# A Computed Minibinder Interface on Nitrospira TonB

An exposed phenylalanine, flanked by a threonine, gives this site on the energy transducer TonB from Nitrospira its most distinctive feature: a flat aromatic face open to a binder. TonB proteins help carry energy from the inner membrane to transporters in the outer membrane. The structures and binding outcomes described here were all computed by models; none was measured.

Target sequence: MPSIRESIRLVNRPTPRAREAIVSRILHADYGWLAEMLFAKVEQSKRYPTFAKSRRWQGNVMLQAVIHEDGSISDITIVTPSGHSILDLDAVALLEQASPVQLKYPLGQSHVVVHIPIGYRLE

Starting binder, a 72-residue minibinder: EDEVEKKLKEFLDSDDDLSLSSDFARLISSFIDKYPDNPKKLEKFKKMMNKKKDKLSPENRKRFESVEKELN

Structure prediction before any mutation:
Amino acid sequence: MPSIRESIRLVNRPTPRAREAIVSRILHADYGWLAEMLFAKVEQSKRYPTFAKSRRWQGNVMLQAVIHEDGSISDITIVTPSGHSILDLDAVALLEQASPVQLKYPLGQSHVVVHIPIGYRLE
Amino acid sequence: EDEVEKKLKEFLDSDDDLSLSSDFARLISSFIDKYPDNPKKLEKFKKMMNKKKDKLSPENRKRFESVEKELN
Repeated sequence: MPSIRESIRLVNRPTPRAREAIVSRILHADYGWLAEMLFAKVEQSKRYPTFAKSRRWQGNVMLQAVIHEDGSISDITIVTPSGHSILDLDAVALLEQASPVQLKYPLGQSHVVVHIPIGYRLE
Repeated sequence: EDEVEKKLKEFLDSDDDLSLSSDFARLISSFIDKYPDNPKKLEKFKKMMNKKKDKLSPENRKRFESVEKELN
């Protein structure tokens, strides 16, 4: 028996019009790959700000940014602050420093808005 | 003096690029990270930033004011 996984996971059924639905879904594709790529690039450069580390400040920052077709990053804003401005500023600086990124796939439009979580945790 | 302090002074003494959000965030973060427990350097930093506060973009002024509160 075919897996029921496809009917559960798909937004659209596989019908004679499934081709148009698949193309429409691709044009509105999930940009999770972009957010994951940006997160990984930021994590490679992330270091704990010494001022925050000495005070044992922790938190999660949710950033919003505009990613352009050429890979440049602009309009970085803090959607959810960590509770400590020094951590929030560090997160903004890390994301700005990641610009420009080498896009893995075309965006399919002039720009995309993404949300990037950055966490500061002490062990 | 060191490179981070020199770069911050040069940025704050210049009349240009006060709208460059990325350079501003990087310079502040680097300075604070270099001197986290040096009250003399942090006070010098606050004085330098306050001299230029009115020339900062509204976004960068807000960022500095929030950071200044946490440095106290």

The phenylalanine is target F51. Beside it lie a nonpolar patch formed by I86, L89, V92 and A93, a polar edge at E96 and Q97, and a rim of loop residues that includes W57, I76 and H84. In the starting model, binder helices 3 and 5 covered most of this surface. Binder I32, P36 and L71 met F51, I28 met L89, and V67 met I86. Binder D33 and E70 supplied most of the polar contacts. Each variant below was compared with the running best, which at first was this starting design.

## 1. L71W

The swap L71W replaced a helix 5 leucine whose side chain rested against target F51. The predicted binding call for L71W was a loss. The model gave W71 no dependable placement, so its new contacts are unknown. The larger indole ring may have been too bulky for the space leucine had filled. L71 stayed.

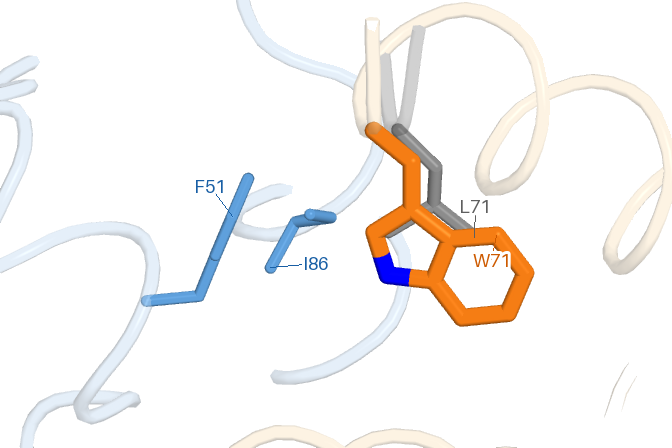
Close-up of L71W near target F51 and I86, with the old side chain in gray, the new one in orange and the target's residues in blue. In every panel, a dashed line is a polar contact in that particular model; only those that persist from model to model count as bonds in the text.

## 2. A25R

A25, on binder helix 3, made a small nonpolar contact with target A93. The swap A25R put a long, charged side chain there. Predicted affinity decreased relative to the running best. R25 could not be placed reliably. Its size and charge probably suited the nonpolar surface around A93 poorly. A25 was kept.

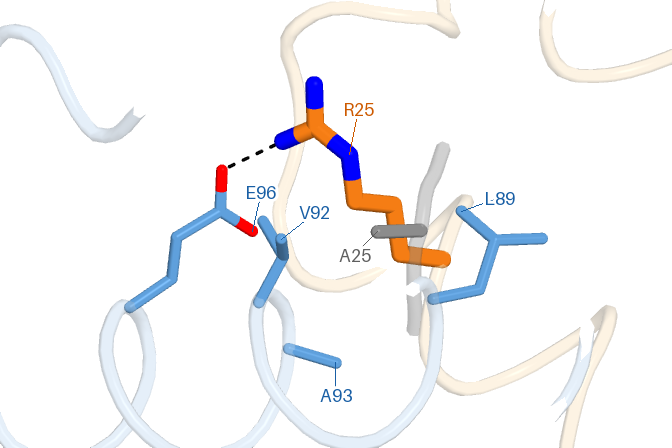
Close-up of A25R beside target L89, V92, A93 and E96.

## 3. D33Y

D33, on helix 3, formed a salt bridge with target R47 and hydrogen bonds to T50, including its backbone. The swap was D33Y. Set against the running best, the variant was predicted to match it. Y33 hydrogen-bonded to the backbone of R47 and lay against R47 and P49. Elsewhere, binder A25 gained contact with V92 and R26 gained a salt bridge with E96, while D37 lost its salt bridge with R55. The new contacts may have offset the lost charge pairing. With no predicted gain, D33 remained.

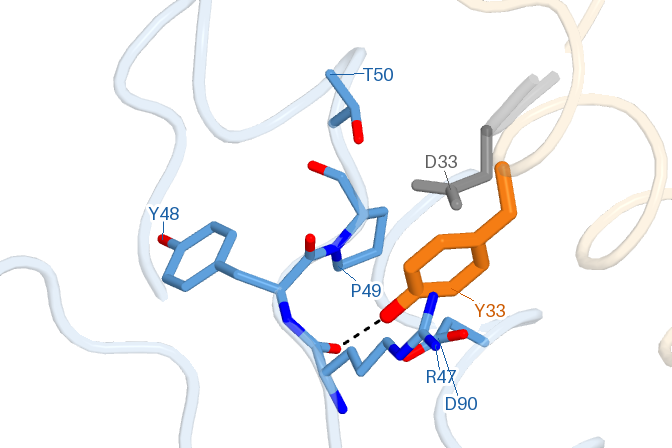
Close-up of D33Y with target R47, Y48, P49, T50 and D90.

## 4. S30E, P36S, R63V and E70I

This variant combined four swaps. S30 had no steady target contact. P36 lay against T50 and F51, and R63 made only light contact with I76, L89, V92 and E96. E70 touched W57, H84 and S85 and hydrogen-bonded to the backbone of S85 and I86. Introducing the set gave a large predicted decline in binding. None of the four new side chains had a trustworthy position, so the contacts do not show which swap did the harm. All four were dropped.

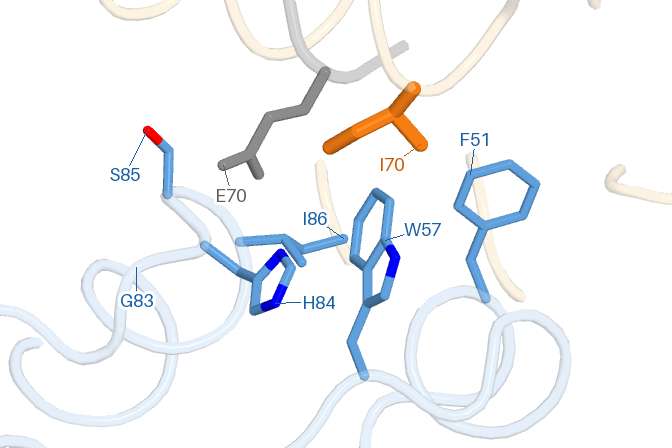
Close-up of E70I, one of the four swaps, with target F51, W57, G83, H84, S85 and I86.

## 5. P36A

P36 sat in a binder loop against target T50 and F51. P36A trimmed it to a small methyl side chain. The predicted binding call was a large gain. A36 still met both T50 and F51. Binder A25 now also reached V92, S29 reached L89, and R63 hydrogen-bonded to the backbone of I76. Three contacts disappeared: S22 with E96, D33 with R47, and D37 with R55. The smaller side chain may have allowed a better overall fit. A36 was carried forward in the new running best.

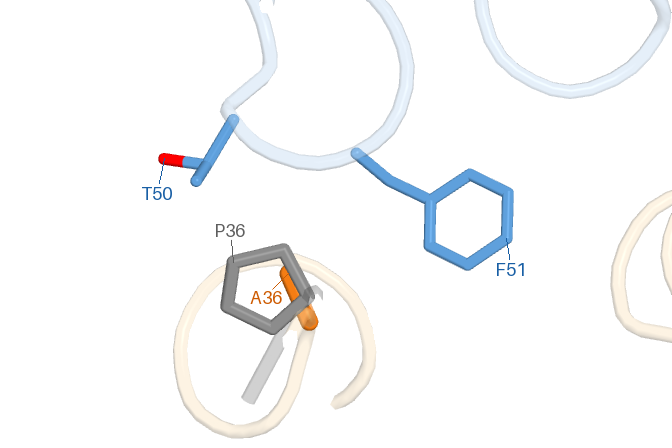
Close-up of P36A with target T50 and F51.

## 6. A36L

A36L enlarged the same loop position, where alanine touched T50 and F51. Predicted affinity decreased sharply relative to the running best. L36 had no settled position in the model. Since leucine is also nonpolar, its greater bulk is the likelier problem. A36 was retained.

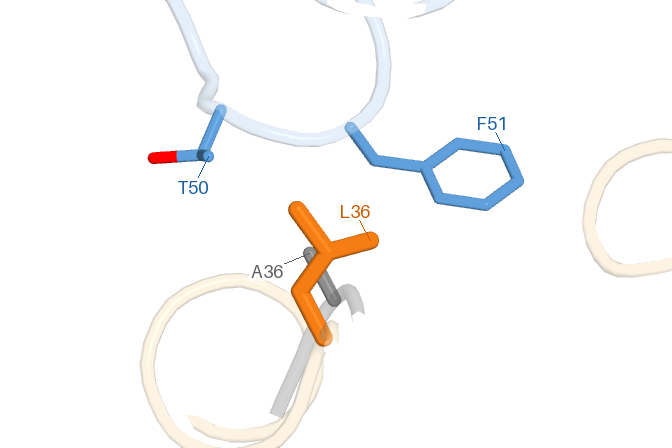
Close-up of A36L with target T50 and F51.

## 7. R26K

R26, on helix 3, made light contact with target A93, E96 and Q97. The swap R26K preserved the positive charge on a different side chain. Against the running best, the variant was predicted to be about equal. K26 lay against Q97. Keeping the charge beside acidic E96 may explain why little changed. R26 stayed in place.

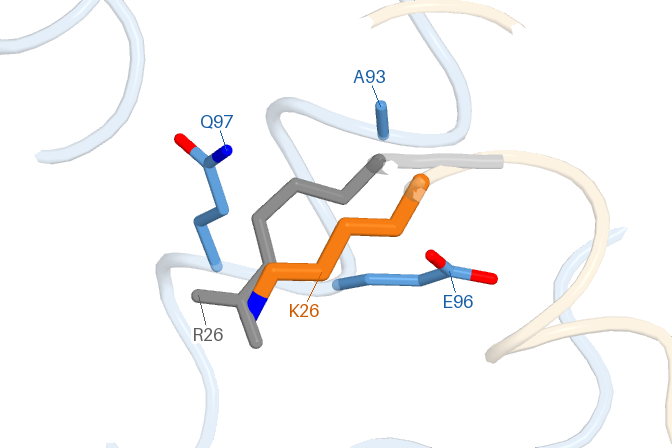
Close-up of R26K with target A93, E96 and Q97.

## 8. S22R, I32M, S66Q and V67N

Here four swaps were made together. S22 lightly touched E96, and S66 lightly touched S85. I32 rested on F51, while V67 covered S85, I86 and L89. Introducing them produced a large predicted decline. The model placed none of the new residues with confidence. Polar asparagine in place of V67 may have suited I86 and L89 poorly, but the combined test cannot isolate that effect. The set was rejected.

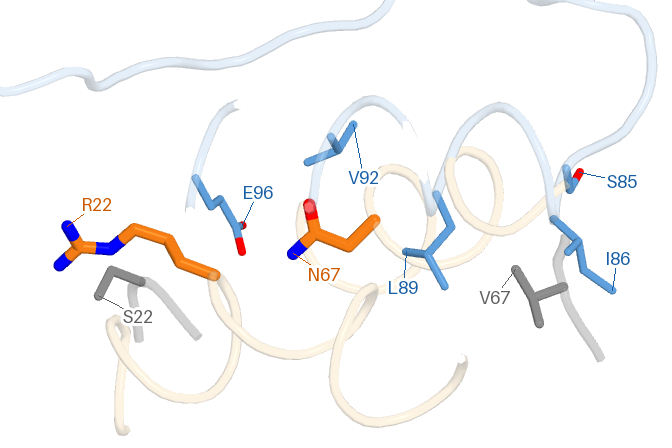
Close-up of S22R and V67N, with the variant laid onto the earlier design's pose, near target S85, I86, L89, V92 and E96.

## 9. D23N

D23, in a binder loop, just reached target E96. The swap D23N removed its negative charge while keeping a similar size. The predicted binding call was a gain. N23 made the same light contact with E96. Less repulsion between two acidic side chains is a plausible reason. N23 joined A36 in the running best.

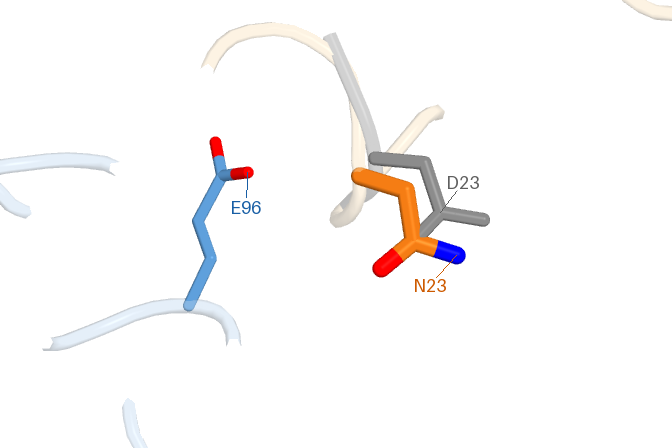
Close-up of D23N with target E96.

## 10. E70V

E70, on helix 5, touched W57, H84, S85 and I86 and hydrogen-bonded to the backbone of S85 and I86. E70V replaced it with a smaller, nonpolar side chain. Predicted affinity was matched to the running best. V70 kept only the contact with I86. Binder I32 also gained contact with I86, and the backbone of S66 gained a hydrogen bond to S85, while A25 lost contact with L89. The nonpolar contacts may have made up for the lost polar ones. E70 was kept.

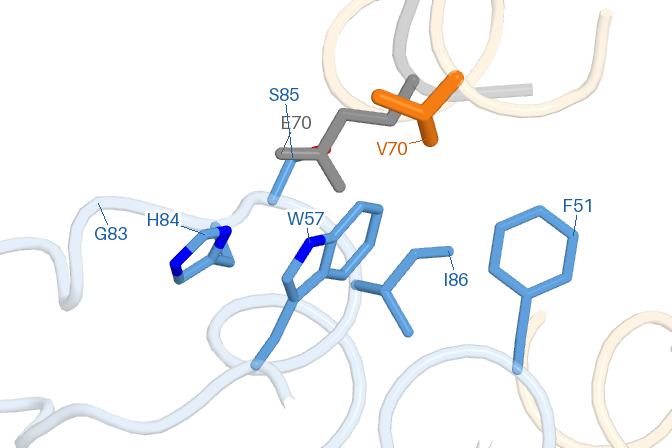
Close-up of E70V with target F51, W57, G83, H84, S85 and I86.

## 11. D13N, D16K, K47E and E59K

Three of these four swaps, D13N, D16K and K47E, were at positions with no steady target contact. The fourth, E59K, changed a helix 5 residue that lightly touched I76. Against the running best, the set was predicted to outperform it. The first three positions still made no steady contact, while K59 lightly touched D75 and I76. Opposite charges on K59 and D75 may have helped, but the contacts do not explain the whole gain or assign it to one swap. All four were carried forward.

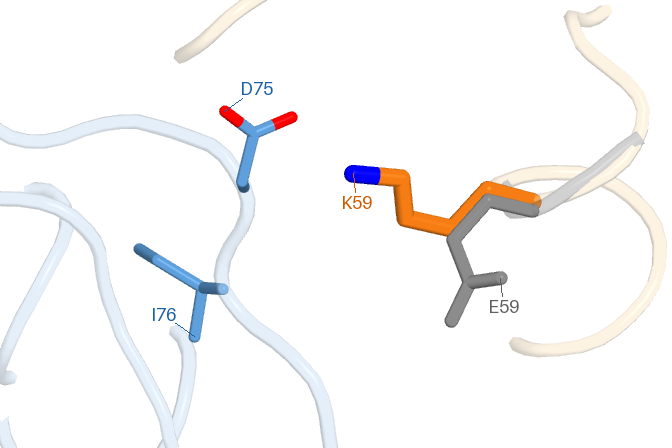
Close-up of E59K, one of the four swaps, with target D75 and I76.

## 12. A25R, I32V, S66P and E70D

This variant altered four contact positions. A25 met L89, V92 and A93, and its backbone hydrogen-bonded to E96. I32 met F51, and S66 lightly touched S85. E70 held its contacts with W57, H84, S85 and I86, including the backbone hydrogen bonds. Introducing the set gave a large predicted decline in binding. No new side chain was placed reliably. A25R had already been unfavorable alone in the starting design, so it may have contributed, but the other effects cannot be separated. The set was dropped.

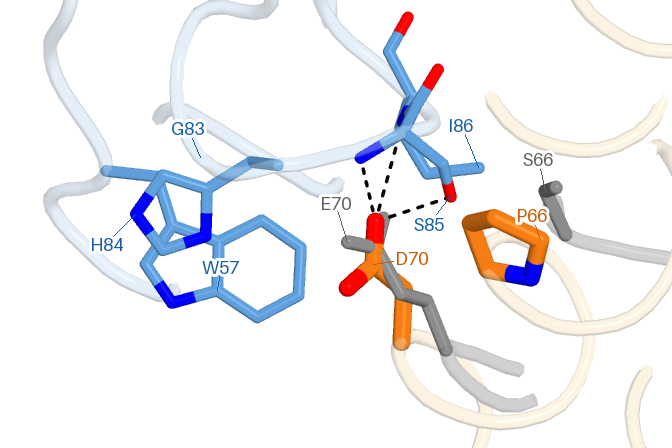
Close-up of E70D and S66P, two of the four swaps, with target W57, G83, H84, S85 and I86.

## 13. A25L

A25L tested a larger nonpolar side chain where alanine met L89, V92 and A93 and its backbone bonded to E96. The predicted binding call was a large loss. L25 touched L89 and E96, but the contacts with V92 and A93 and the backbone hydrogen bond were gone. S29 gained a hydrogen bond to D90. Meanwhile, R26 lost its backbone hydrogen bond to E96, R63 its contact with V92, and V67 its contact with I86. Leucine's bulk probably disturbed a close fit. A25 remained.

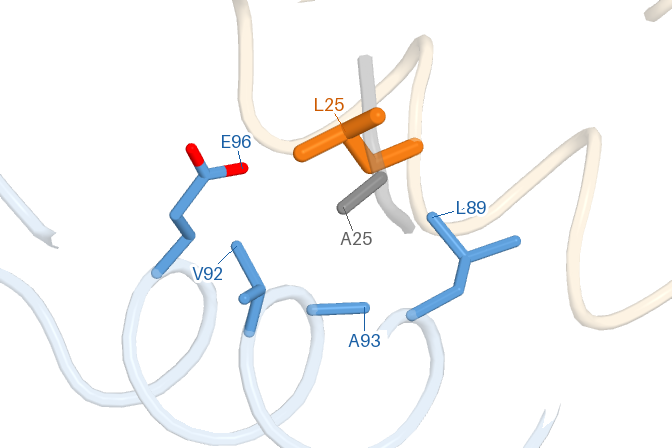
Close-up of A25L with target L89, V92, A93 and E96.

## 14. L71F

L71F placed an aromatic ring where leucine rested on F51. Predicted affinity decreased greatly relative to the running best. F71 made only slight contact with F51. The larger, flat ring seems to have fitted this space less well than leucine. L71 was retained.

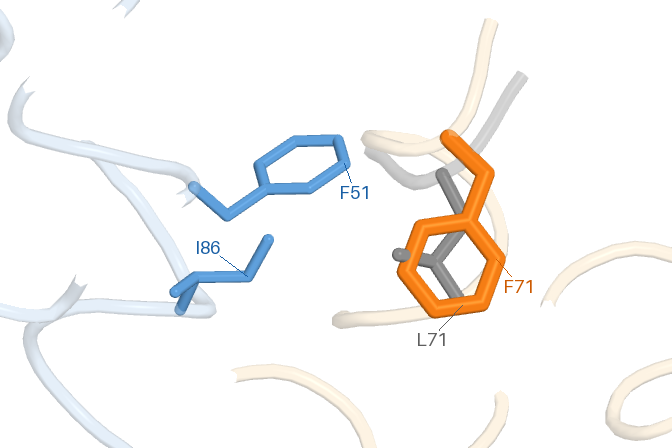
Close-up of L71F with target F51 and I86.

## 15. S29K, A36P, R63P and L71F

This set changed S29, which met L89; A36, which met T50 and F51; R63, which touched V92 and hydrogen-bonded to the backbone of I76; and L71, which met F51. Against the running best, it was predicted to underperform by a wide margin. None of the new residues had a dependable position. L71F was costly alone, and A36P reversed a favorable swap, so both may have contributed. The set was not carried forward.

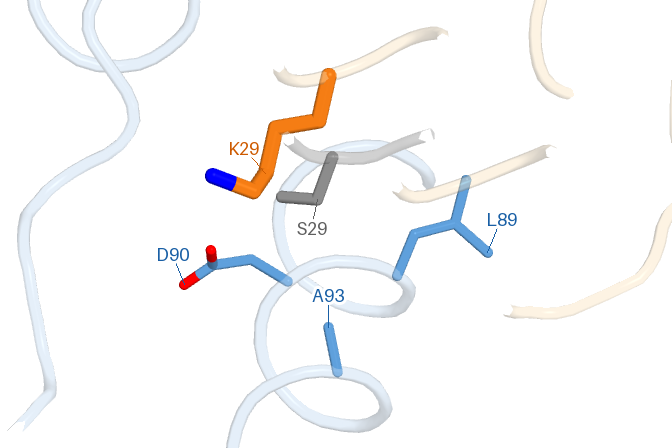
Close-up of S29K, one of the four swaps, with target L89, D90 and A93.

## 16. I28V

I28, on helix 3, lay against L89. I28V shortened the side chain but kept it nonpolar. Introducing it gave no clear predicted shift in binding. V28 still met L89, which may be why the change was tolerated. I28 stayed.

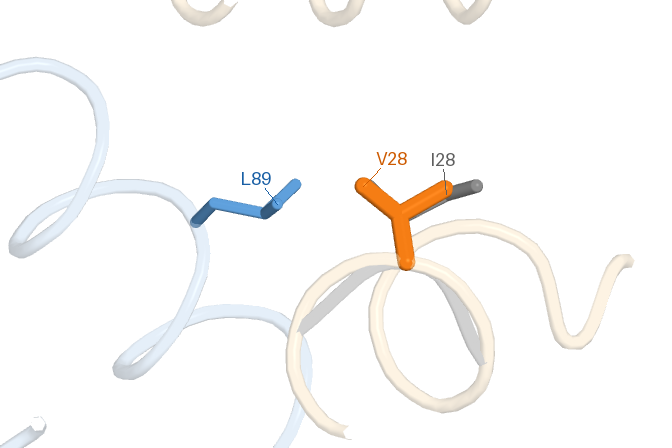
Close-up of I28V with target L89.

## 17. N23Q

N23 made light contact with E96. N23Q kept the same amide group on a longer side chain. The predicted binding call was a loss. Q23 still touched E96 lightly, but V67 lost its contact with I86. The added length may have fitted less well. N23 was kept.

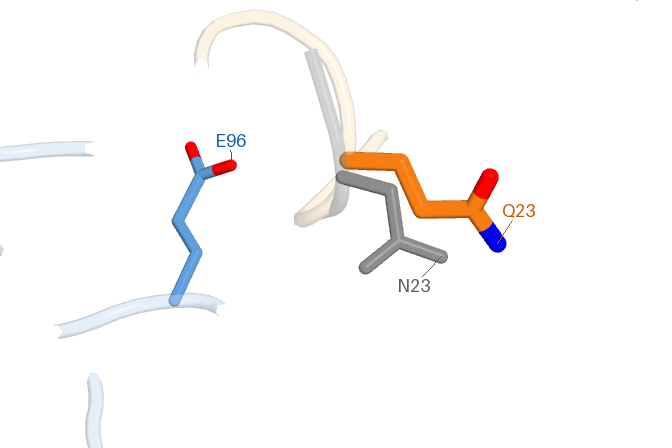
Close-up of N23Q with target E96.

## 18. A25E, R26N, S29E and E70D

Four contact positions changed together. A25 met L89, V92 and A93 and made a backbone hydrogen bond to E96. R26 met Q97 and also made a backbone hydrogen bond to E96. S29 met L89, and E70 spanned W57, H84, S85 and I86, with hydrogen bonds to the backbone of S85 and I86. Predicted affinity decreased greatly relative to the running best. The new side chains had no reliable placement. Added negative charge near E96 may have been unfavorable, though no single swap can be blamed. The set was rejected.

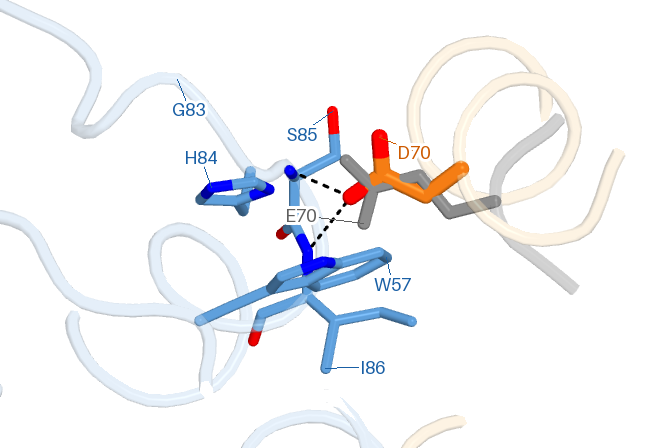
Close-up of E70D, one of the four swaps, with target W57, G83, H84, S85 and I86.

## The best design

The best design carried P36A, D23N, D13N, D16K, K47E and E59K. It was predicted to bind far better than the starting design, with a confidently modelled interface.

Final binder sequence: EDEVEKKLKEFLNSDKDLSLSSNFARLISSFIDKYADNPKKLEKFKEMMNKKKDKLSPKNRKRFESVEKELN

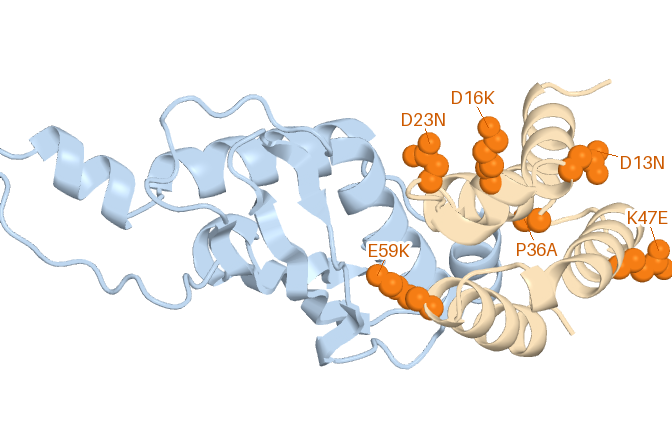
The whole final complex, with the target in pale blue, the binder in pale orange and the side chains that differ from the start as orange spheres.

## What this target wants from a binder

The predictions favored close-fitting, nonpolar side chains over the F51 and L89 surfaces. At position 71, leucine was preferred to either aromatic residue tested. At position 36, alanine was strongly preferred to proline and leucine. Position 25 also favored alanine: arginine and leucine each lowered predicted binding when tested alone. Position 28 needed a nonpolar contact with L89, but isoleucine and valine served about equally well.

Near E96, asparagine at position 23 was favored over both aspartate and the longer glutamine. Position 26 accepted either arginine or lysine, consistent with a useful positive charge. Polar contacts were not all indispensable: D33Y and E70V each left predicted binding about the same.

Other lessons are less certain. I32, V67, S29 and R63 contribute modelled contacts, but their replacements were tested only in groups, so keeping them is a cautious choice. The gain from the four-swap charge set also cannot be assigned to E59K alone. Overall, the predictions advise against adding bulk at positions 25 and 36, aromatic rings at position 71, or a negative charge at position 23 beside E96.